# Reading a nanobody interface on a PqqD family protein

Our target was a PqqD family protein from Tyzzerella sp. An114, or possibly one domain of it.

Target sequence: MGRYDKGVCGVKIKEGFFLHEMGNDNVVITAGDAAEIFTGMLRLNDTGVFLWKLLENNPTLDYIIDAFVDEYDVDREIAKEDVLKYIDILRSVGGLEE

The starting binder was a nanobody, numbered here sequentially rather than by an antibody scheme.

Starting sequence: QVQLVESGGGLVQAGGSLRLSCAASGRTSSIESMGWFRQAPGKEREFVAAITFVLDIEYYADSVKGRFTISRDNAKNTVYLQMNSLKPEDTAVYYCAAKVSVLNPGRPEAYDYWGQGTQVTVSS

The two are predicted to dock like this:
Amino acid sequence: MGRYDKGVCGVKIKEGFFLHEMGNDNVVITAGDAAEIFTGMLRLNDTGVFLWKLLENNPTLDYIIDAFVDEYDVDREIAKEDVLKYIDILRSVGGLEE
Amino acid sequence: QVQLVESGGGLVQAGGSLRLSCAASGRTSSIESMGWFRQAPGKEREFVAAITFVLDIEYYADSVKGRFTISRDNAKNTVYLQMNSLKPEDTAVYYCAAKVSVLNPGRPEAYDYWGQGTQVTVSS
């Protein structure tokens, strides 16, 4: 299982993946060895940027979910589902440390 | 149980723009992401762009970044591909695809449903 989510270990963005905010464009790009892993580009909306910035601090899954609930005032089960899908997307493009 | 219908293809001069649409119908509630692929004569089908329905995360192939934009209209179950600064090498049949997962947006074998395709021809 590729999840670092039991509230014990943090979720970590892979070295070489960077969020670049330019005007209204929020893109994830790669540099160095990471560019061999992922050659495309992701574009994030404001919610995706919020979650990315939390991930930059190697948070636990529970921390991310609680922060999402607090910021967006949404049901915790909905927040958990969305956060888990976000993490799955990043993992599928190689953007998370295993 | 899901039907995808593309529209908006055609002939355009290099440097021009074109907007493709893909309407999904049927049992669409299970769809988690949609995307666009293209196939030029004599070449393999290649990934162009995809969007996940959770958080509207957009994913682009390196060959189209900065020129193409994917978007969707949730109320109409429709995904769009805005293609700007078109080049002759963008000439291809463009296929809409949909899948029940957010994983592996660039892999055609991960997609469950496909449209019939729409021709885009970019003249020099």

The site on the target had two parts. One was a strand running from Met41 to Leu44, with neighbouring loop residues such as Phe38 and Asn45. The other was a helical surface that included Thr47, Asp82, Lys85, Tyr86, Asp88, Ile89, Ser92 and Val93.

Every structure and binding outcome here came from prediction, and none was measured. Each design was made by mutating the best nanobody so far, which we will call the template.

## 1. Ser101Gly

Ser101Gly, compared with the starting template, was predicted to reduce affinity. Neither serine nor glycine at this CDR3 position kept up any contact with the target. Next door, binder Val102 replaced Leu103 against target Asp88, and Leu103 gained a backbone hydrogen bond to target Ser92. Glycine may have loosened the loop, though the contacts alone did not explain the loss. We kept the serine.

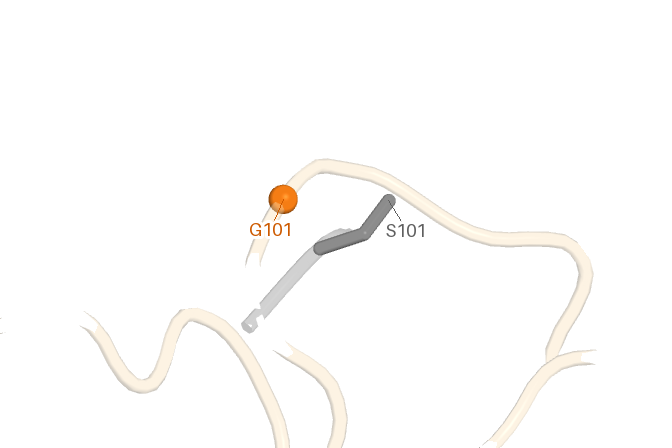
Ser101Gly, with no target residue near enough to draw; in the close-ups, the old side chain is gray, the new one orange and target residues blue. Dashes in these pictures mark polar contacts in a single prediction; the text follows the consensus of the predictions, so the two can differ.

## 2. Leu55Ser + Glu58Phe + Leu103Asn + Asn104Tyr

Predicted affinity after Leu55Ser + Glu58Phe + Leu103Asn + Asn104Tyr: sharply reduced. In the template's CDR2, Leu55 had rested against target Thr47 and Tyr86, and Glu58 had formed a salt bridge with target Arg43. In CDR3, Leu103 had lain against target Asp88, while Asn104 only grazed target Ser92.

The variant could not be placed reliably on the target. Giving up a hydrophobic side chain and a charge pair in CDR2 was a plausible cause, but no single mutation could be blamed. The template stood.

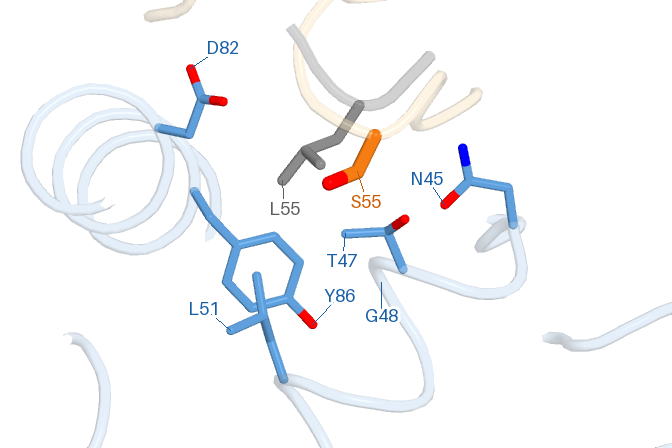
Leu55Ser, shown with target Asn45, Thr47, Asp82 and Tyr86.

## 3. Asn104Tyr

Predicted affinity for the Asn104Tyr variant went up. Where asparagine had hardly reached target Ser92, tyrosine lay against it and made a backbone hydrogen bond to it. The adjacent binder Pro105 also came into contact with target Val93. The broad ring probably helped seat this stretch of CDR3 on the helix.

Notice that this same mutation was in design 2, where its companions hid its value. This design became the template.

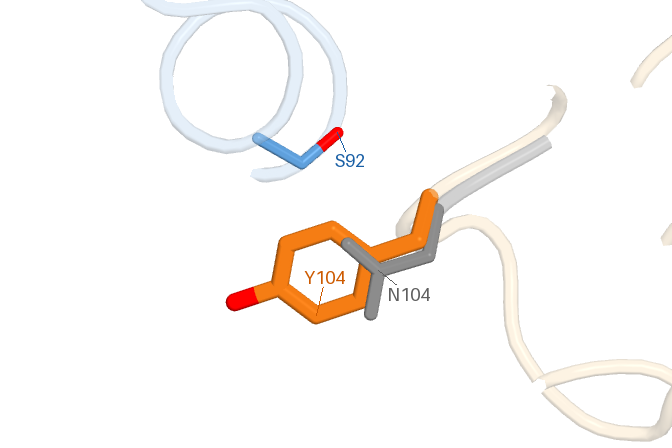
Asn104Tyr, shown with target Ser92.

## 4. Val54Glu + Glu58Asp + Val102Tyr + Pro105Leu

What Val54Glu + Glu58Asp + Val102Tyr + Pro105Leu produced was much weaker predicted binding. Binder Val54 had sat against target Asp82 and Lys85. Glutamate there paired with Lys85, but also brought negative charge close to target Glu81 and Asp82. Binder Asp58 retained the salt bridge to target Arg43.

In CDR3, Tyr102 kept the contact with target Ile89, reached Lys85 and hydrogen-bonded to Asp88. Binder Leu105, however, lost proline's contact with target Val93, and binder Tyr104 lost its hydrogen bond. Charge repulsion and an unseated CDR3 may both have outweighed the gains. We carried none of these forward.

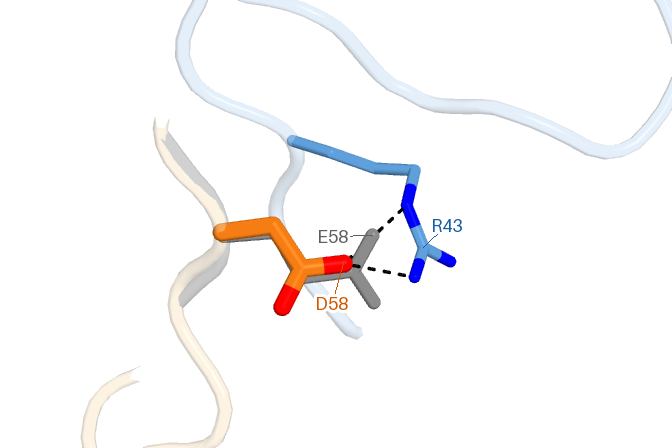
Glu58Asp, shown with target Arg43.

## 5. Glu58Ala

Glu58Ala, set against the template, was predicted to reduce affinity greatly. Alanine still touched target Arg43 and kept the hydrogen bond between their backbones, but the salt bridge was gone. So was a contact between binder Asp62 and target Thr39. The inference was that backbone pairing along this strand needed the support of a complementary charge. Glu58 stayed.

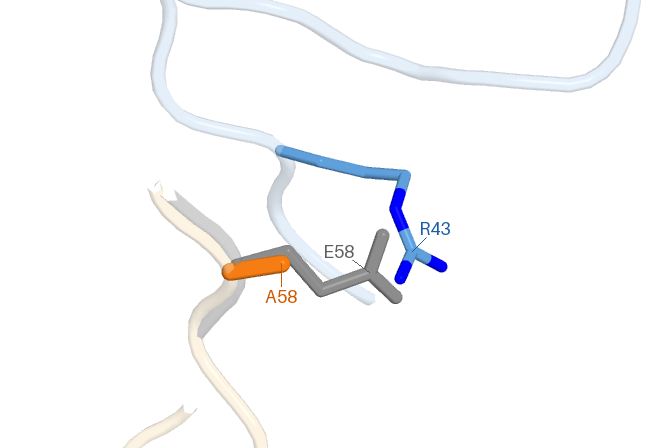
Glu58Ala, shown with target Arg43.

## 6. Glu32Asp + Val54Trp + Glu58Leu + Pro105Thr

Modelled affinity after Glu32Asp + Val54Trp + Glu58Leu + Pro105Thr: far lower. In CDR1, Glu32 had formed a salt bridge with target Lys85, which the shorter aspartate did not maintain. Binder Leu58 could not pair charges with target Arg43, and binder Thr105 let go of target Val93. Binder Trp54 met the same target residues as valine had, Asp82 and Lys85.

New contacts with target Gly40 and Phe38 evidently did not compensate. The lost salt bridges were likely contributors, though this design could not separate them from the rest. The template was unchanged.

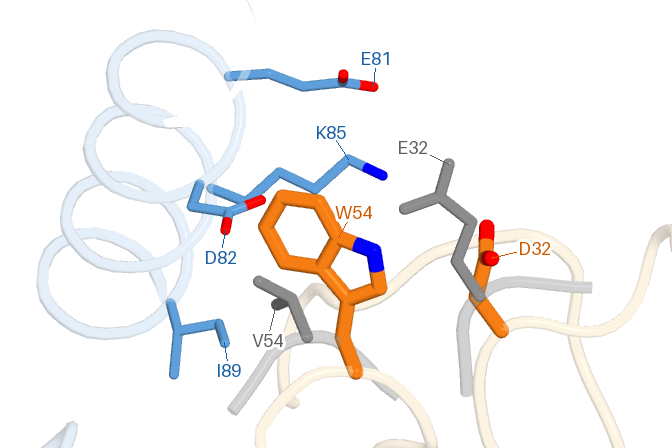
Val54Trp and Glu32Asp, shown with target Glu81, Asp82, Lys85 and Ile89.

## 7. Tyr104Gly

Predicted affinity for the Tyr104Gly variant fell steeply. Tyrosine's close contact and backbone hydrogen bond with target Ser92 gave way to a glancing touch. Glycine has a backbone too, so why was that bond lost? Presumably the side chain had been holding the loop where the bond could form. We kept Tyr104.

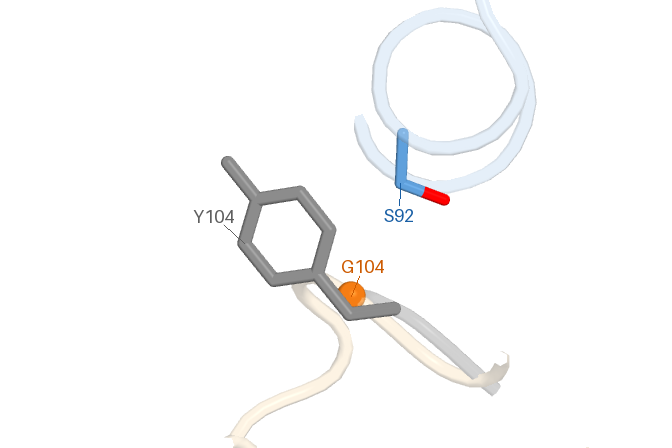
Tyr104Gly, shown with target Ser92.

## 8. Tyr104Arg

What Tyr104Arg produced was also much weaker predicted binding. Arginine only brushed target Ser92, and binder Pro105 came away from target Val93. Size alone was therefore unlikely to be the requirement. Taken with asparagine and glycine, this suggested that a flat, fairly rigid ring suited the position better than a long, flexible, charged chain. Tyrosine remained.

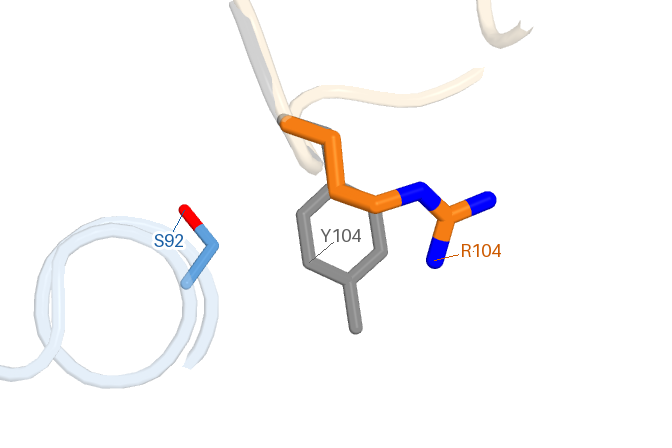
Tyr104Arg, shown with target Ser92.

## 9. Glu32Trp

Glu32Trp, compared with the template, was predicted to reduce affinity severely. It replaced the CDR1 acid that paired with target Lys85 with a bulky, neutral ring, and no dependable bound structure emerged. The lost charge, the added bulk or both could have been responsible. Glu32 was retained.

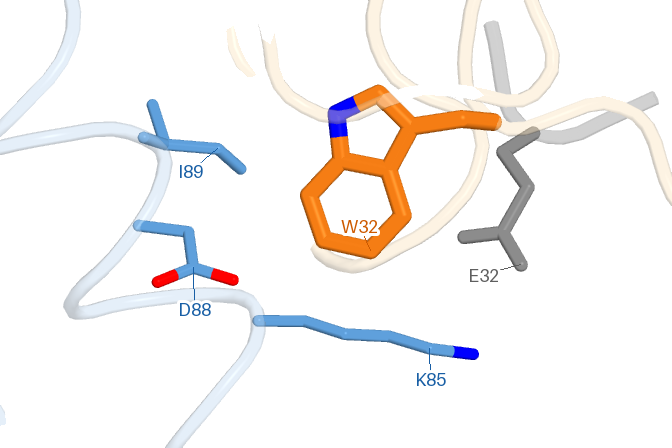
Glu32Trp, shown with target Lys85, Asp88 and Ile89.

## 10. Leu55Ile

Expected affinity after Leu55Ile: greatly reduced. Isoleucine preserved this CDR2 position's backbone hydrogen bond to target Asn45 and its contacts with Thr47 and Tyr86. It even added one with target Asp82, while binder Ile57 reached target Leu42.

The contacts did not account for so large a loss. Isoleucine branches closer to the backbone than leucine, which may have strained the loop or the fit. We stayed with leucine.

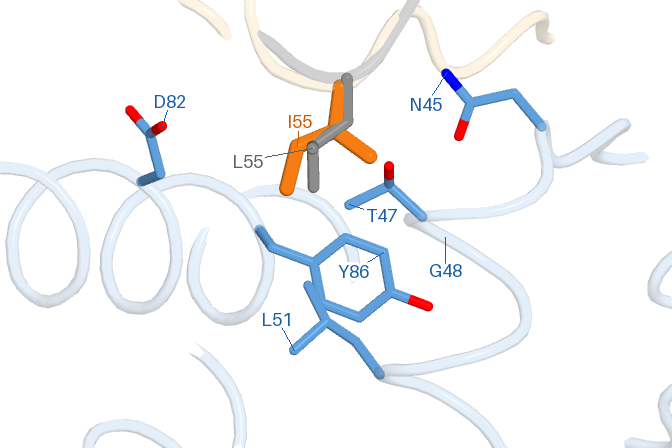
Leu55Ile, shown with target Asn45, Thr47, Asp82 and Tyr86.

## 11. Tyr59Phe

Predicted affinity for the Tyr59Phe variant rose. This CDR2 tyrosine had nestled against target Phe38 and Leu42. Phenylalanine kept those contacts and added target Ile89. All of these neighbours are hydrophobic, and burying a hydroxyl without a partner is costly, so removing it probably let the ring settle in more comfortably. This became the template, now carrying Phe59 and Tyr104.

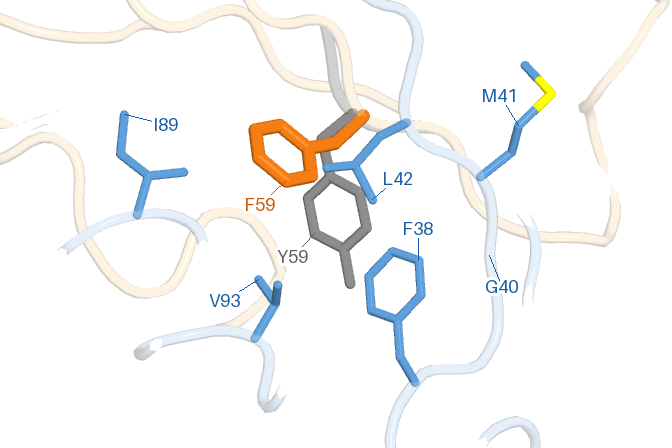
Tyr59Phe, shown with target Phe38, Leu42, Ile89 and Val93.

## 12. Thr52Ile

What Thr52Ile produced was essentially unaltered predicted binding. Both side chains at this CDR2 position leaned on target Ile89. Binder Phe59 gained target Val93 and binder Val102 gained target Lys85, while binder Ile57 lost Ile89. The more hydrophobic residue seemed to redistribute the packing without a net benefit, and the template kept its threonine.

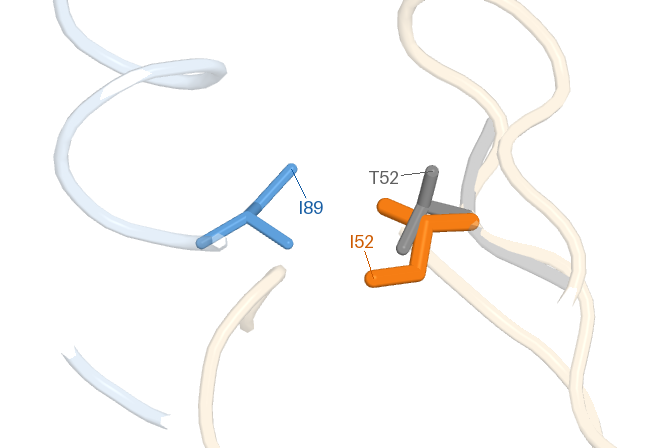
Thr52Ile, shown with target Ile89.

## 13. Glu58Trp

Glu58Trp, relative to the template, was predicted to reduce affinity by a wide margin. Tryptophan kept the backbone bond to target Arg43 and spread over target Leu44 and Asn45, but it forfeited the salt bridge. CDR3 contacts also shifted: Tyr104 gained target Phe38 and Val93, while Leu103 and Pro105 lost their hold on the helix.

A small neutral residue and a large one had now both fared badly here, which pointed to the charge as what mattered. Glu58 stayed.

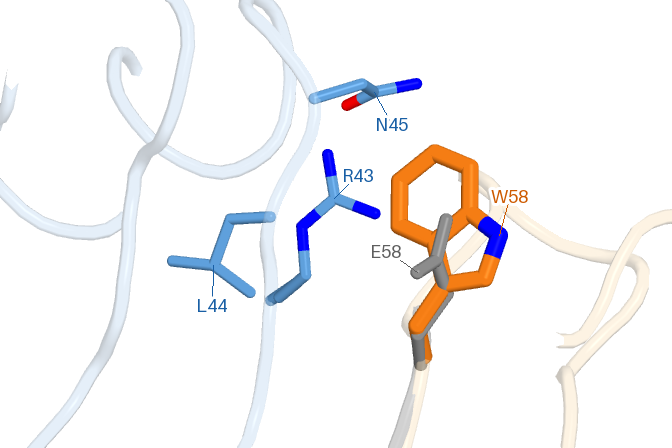
Glu58Trp, shown with target Arg43, Leu44 and Asn45.

## 14. Ile57Asp

Computed affinity after Ile57Asp: drastically reduced. This CDR2 isoleucine had been tucked against target Leu44, Tyr86 and Ile89, where strand and helix meet. With aspartate, the binding position became uncertain. A carboxylate in that greasy setting would probably have to shed its water with no opposite charge in return. We kept isoleucine.

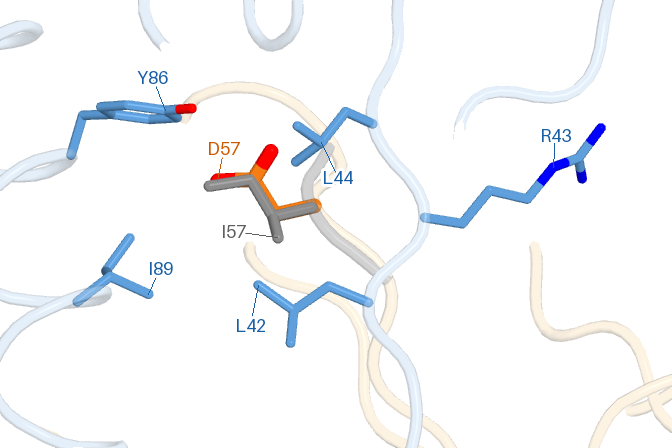
Ile57Asp, laid onto the earlier design's pose and shown with target Leu42, Leu44, Tyr86 and Ile89.

## 15. Val54Leu + Glu58Gly + Phe59Tyr + Tyr104Asp

Predicted affinity for the Val54Leu + Glu58Gly + Phe59Tyr + Tyr104Asp variant dropped heavily. No trustworthy complex was obtained, so there were no new contacts to read. The design removed the acid facing target Arg43, restored the hydroxyl near target Leu42 and took away the ring beside target Ser92. Earlier designs made each of those suspect, so we learned little about the leucine facing target Asp82 and Lys85. The template held.

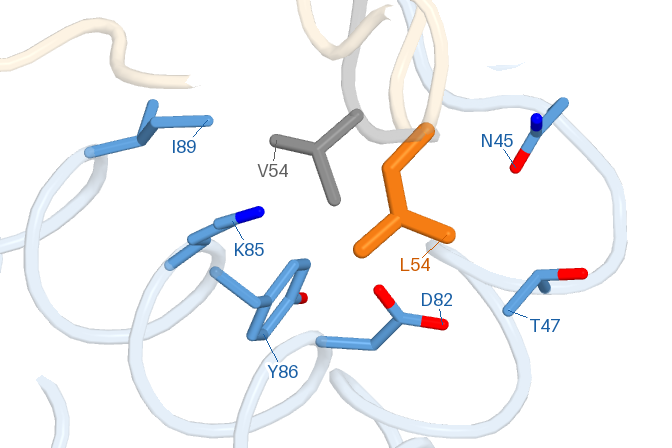
Val54Leu, shown with target Asp82, Lys85, Tyr86 and Ile89.

## 16. Val102Leu

What Val102Leu produced was weaker predicted binding. Leucine kept valine's contact with target Ile89 and extended to Lys85, and binder Ile57, Phe59 and Tyr104 picked up hydrophobic contacts. But binder Leu103 left target Asp88 and Ser92, and binder Pro105 left target Val93. The longer side chain may have nudged its CDR3 neighbours off the helix. Valine stayed.

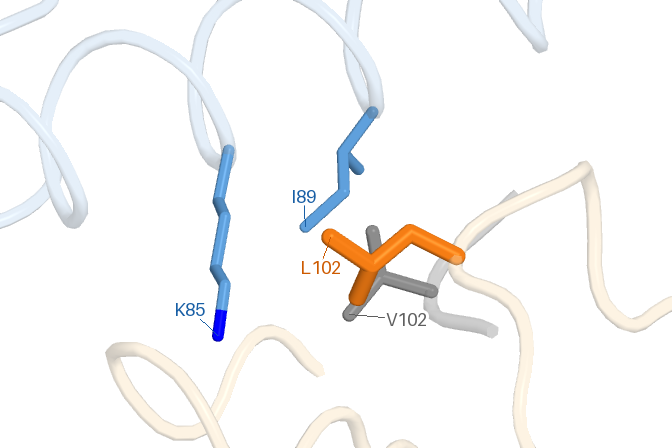
Val102Leu, shown with target Lys85 and Ile89.

## 17. Ser33Ala + Thr52Ile + Leu103Thr + Gly106Met

Ser33Ala + Thr52Ile + Leu103Thr + Gly106Met, compared with the template, was predicted to enhance affinity. In CDR3, Met106 reached target Phe38, whereas glycine had made no lasting contact. Binder Thr103 kept leucine's contacts with target Asp88 and Ser92, polar partners that might suit a smaller, polar side chain. Position 33 in CDR1 had no stable contact before or after.

Binder Ile52 stayed against target Ile89, with the same shifts around it as in design 12, where it had been neutral. Methionine against an aromatic ring was an appealing explanation for the gain, but it was never tested alone. All four mutations were carried forward.

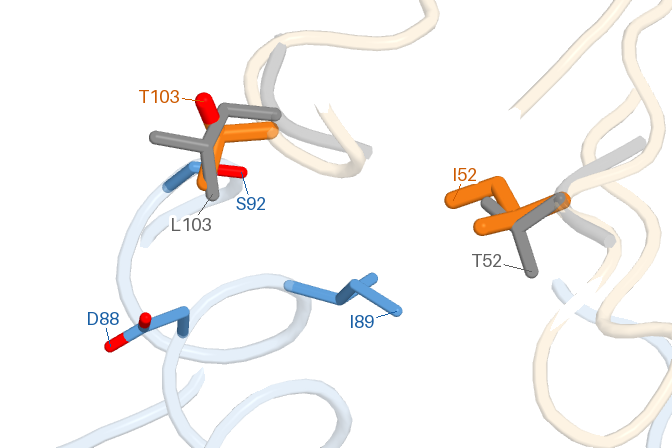
Leu103Thr and Thr52Ile, shown with target Asp88, Ile89 and Ser92.

## What the predictions favored

Design 17 was the best overall, with a confidently modelled interface and predicted binding far better than at the start. It carried Ser33Ala + Thr52Ile + Tyr59Phe + Leu103Thr + Asn104Tyr + Gly106Met.

Final sequence: QVQLVESGGGLVQAGGSLRLSCAASGRTSSIEAMGWFRQAPGKEREFVAAIIFVLDIEFYADSVKGRFTISRDNAKNTVYLQMNSLKPEDTAVYYCAAKVSVTYPMRPEAYDYWGQGTQVTVSS

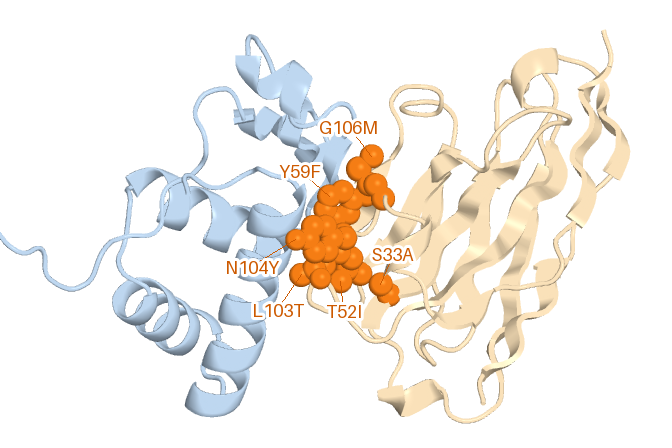
The final complex, with the target pale blue, the binder pale orange and side chains that differ from the start as orange spheres.

So what did this target want? The predictions favored a hydrophobic centre flanked by charge pairs. At the centre were binder Ile57, against target Leu44 and Tyr86, and Phe59, against target Phe38, Leu42, Ile89 and Val93. Leucine was preferred to isoleucine at binder position 55, while position 52 accepted threonine or isoleucine. On the flanks, binder Glu32 paired with target Lys85 and binder Glu58 with target Arg43. Binder Glu58 and Tyr60 also made backbone bonds to the target's strand, although Tyr60 was never varied.

In CDR3, the predictions favored serine over glycine at 101, a compact valine at 102 and tyrosine at 104, beside target Ser92. Binder Val54, Pro105, Thr103 and Met106 belonged to the best design, but their individual worth was not isolated.

They argued against neutral replacements for either glutamate, a charge at binder position 57, a hydroxyl on the ring at 59, and losing the ring at 104. Above all, they did not favor added contacts that came at the cost of a salt bridge or of CDR3's seat on the helix.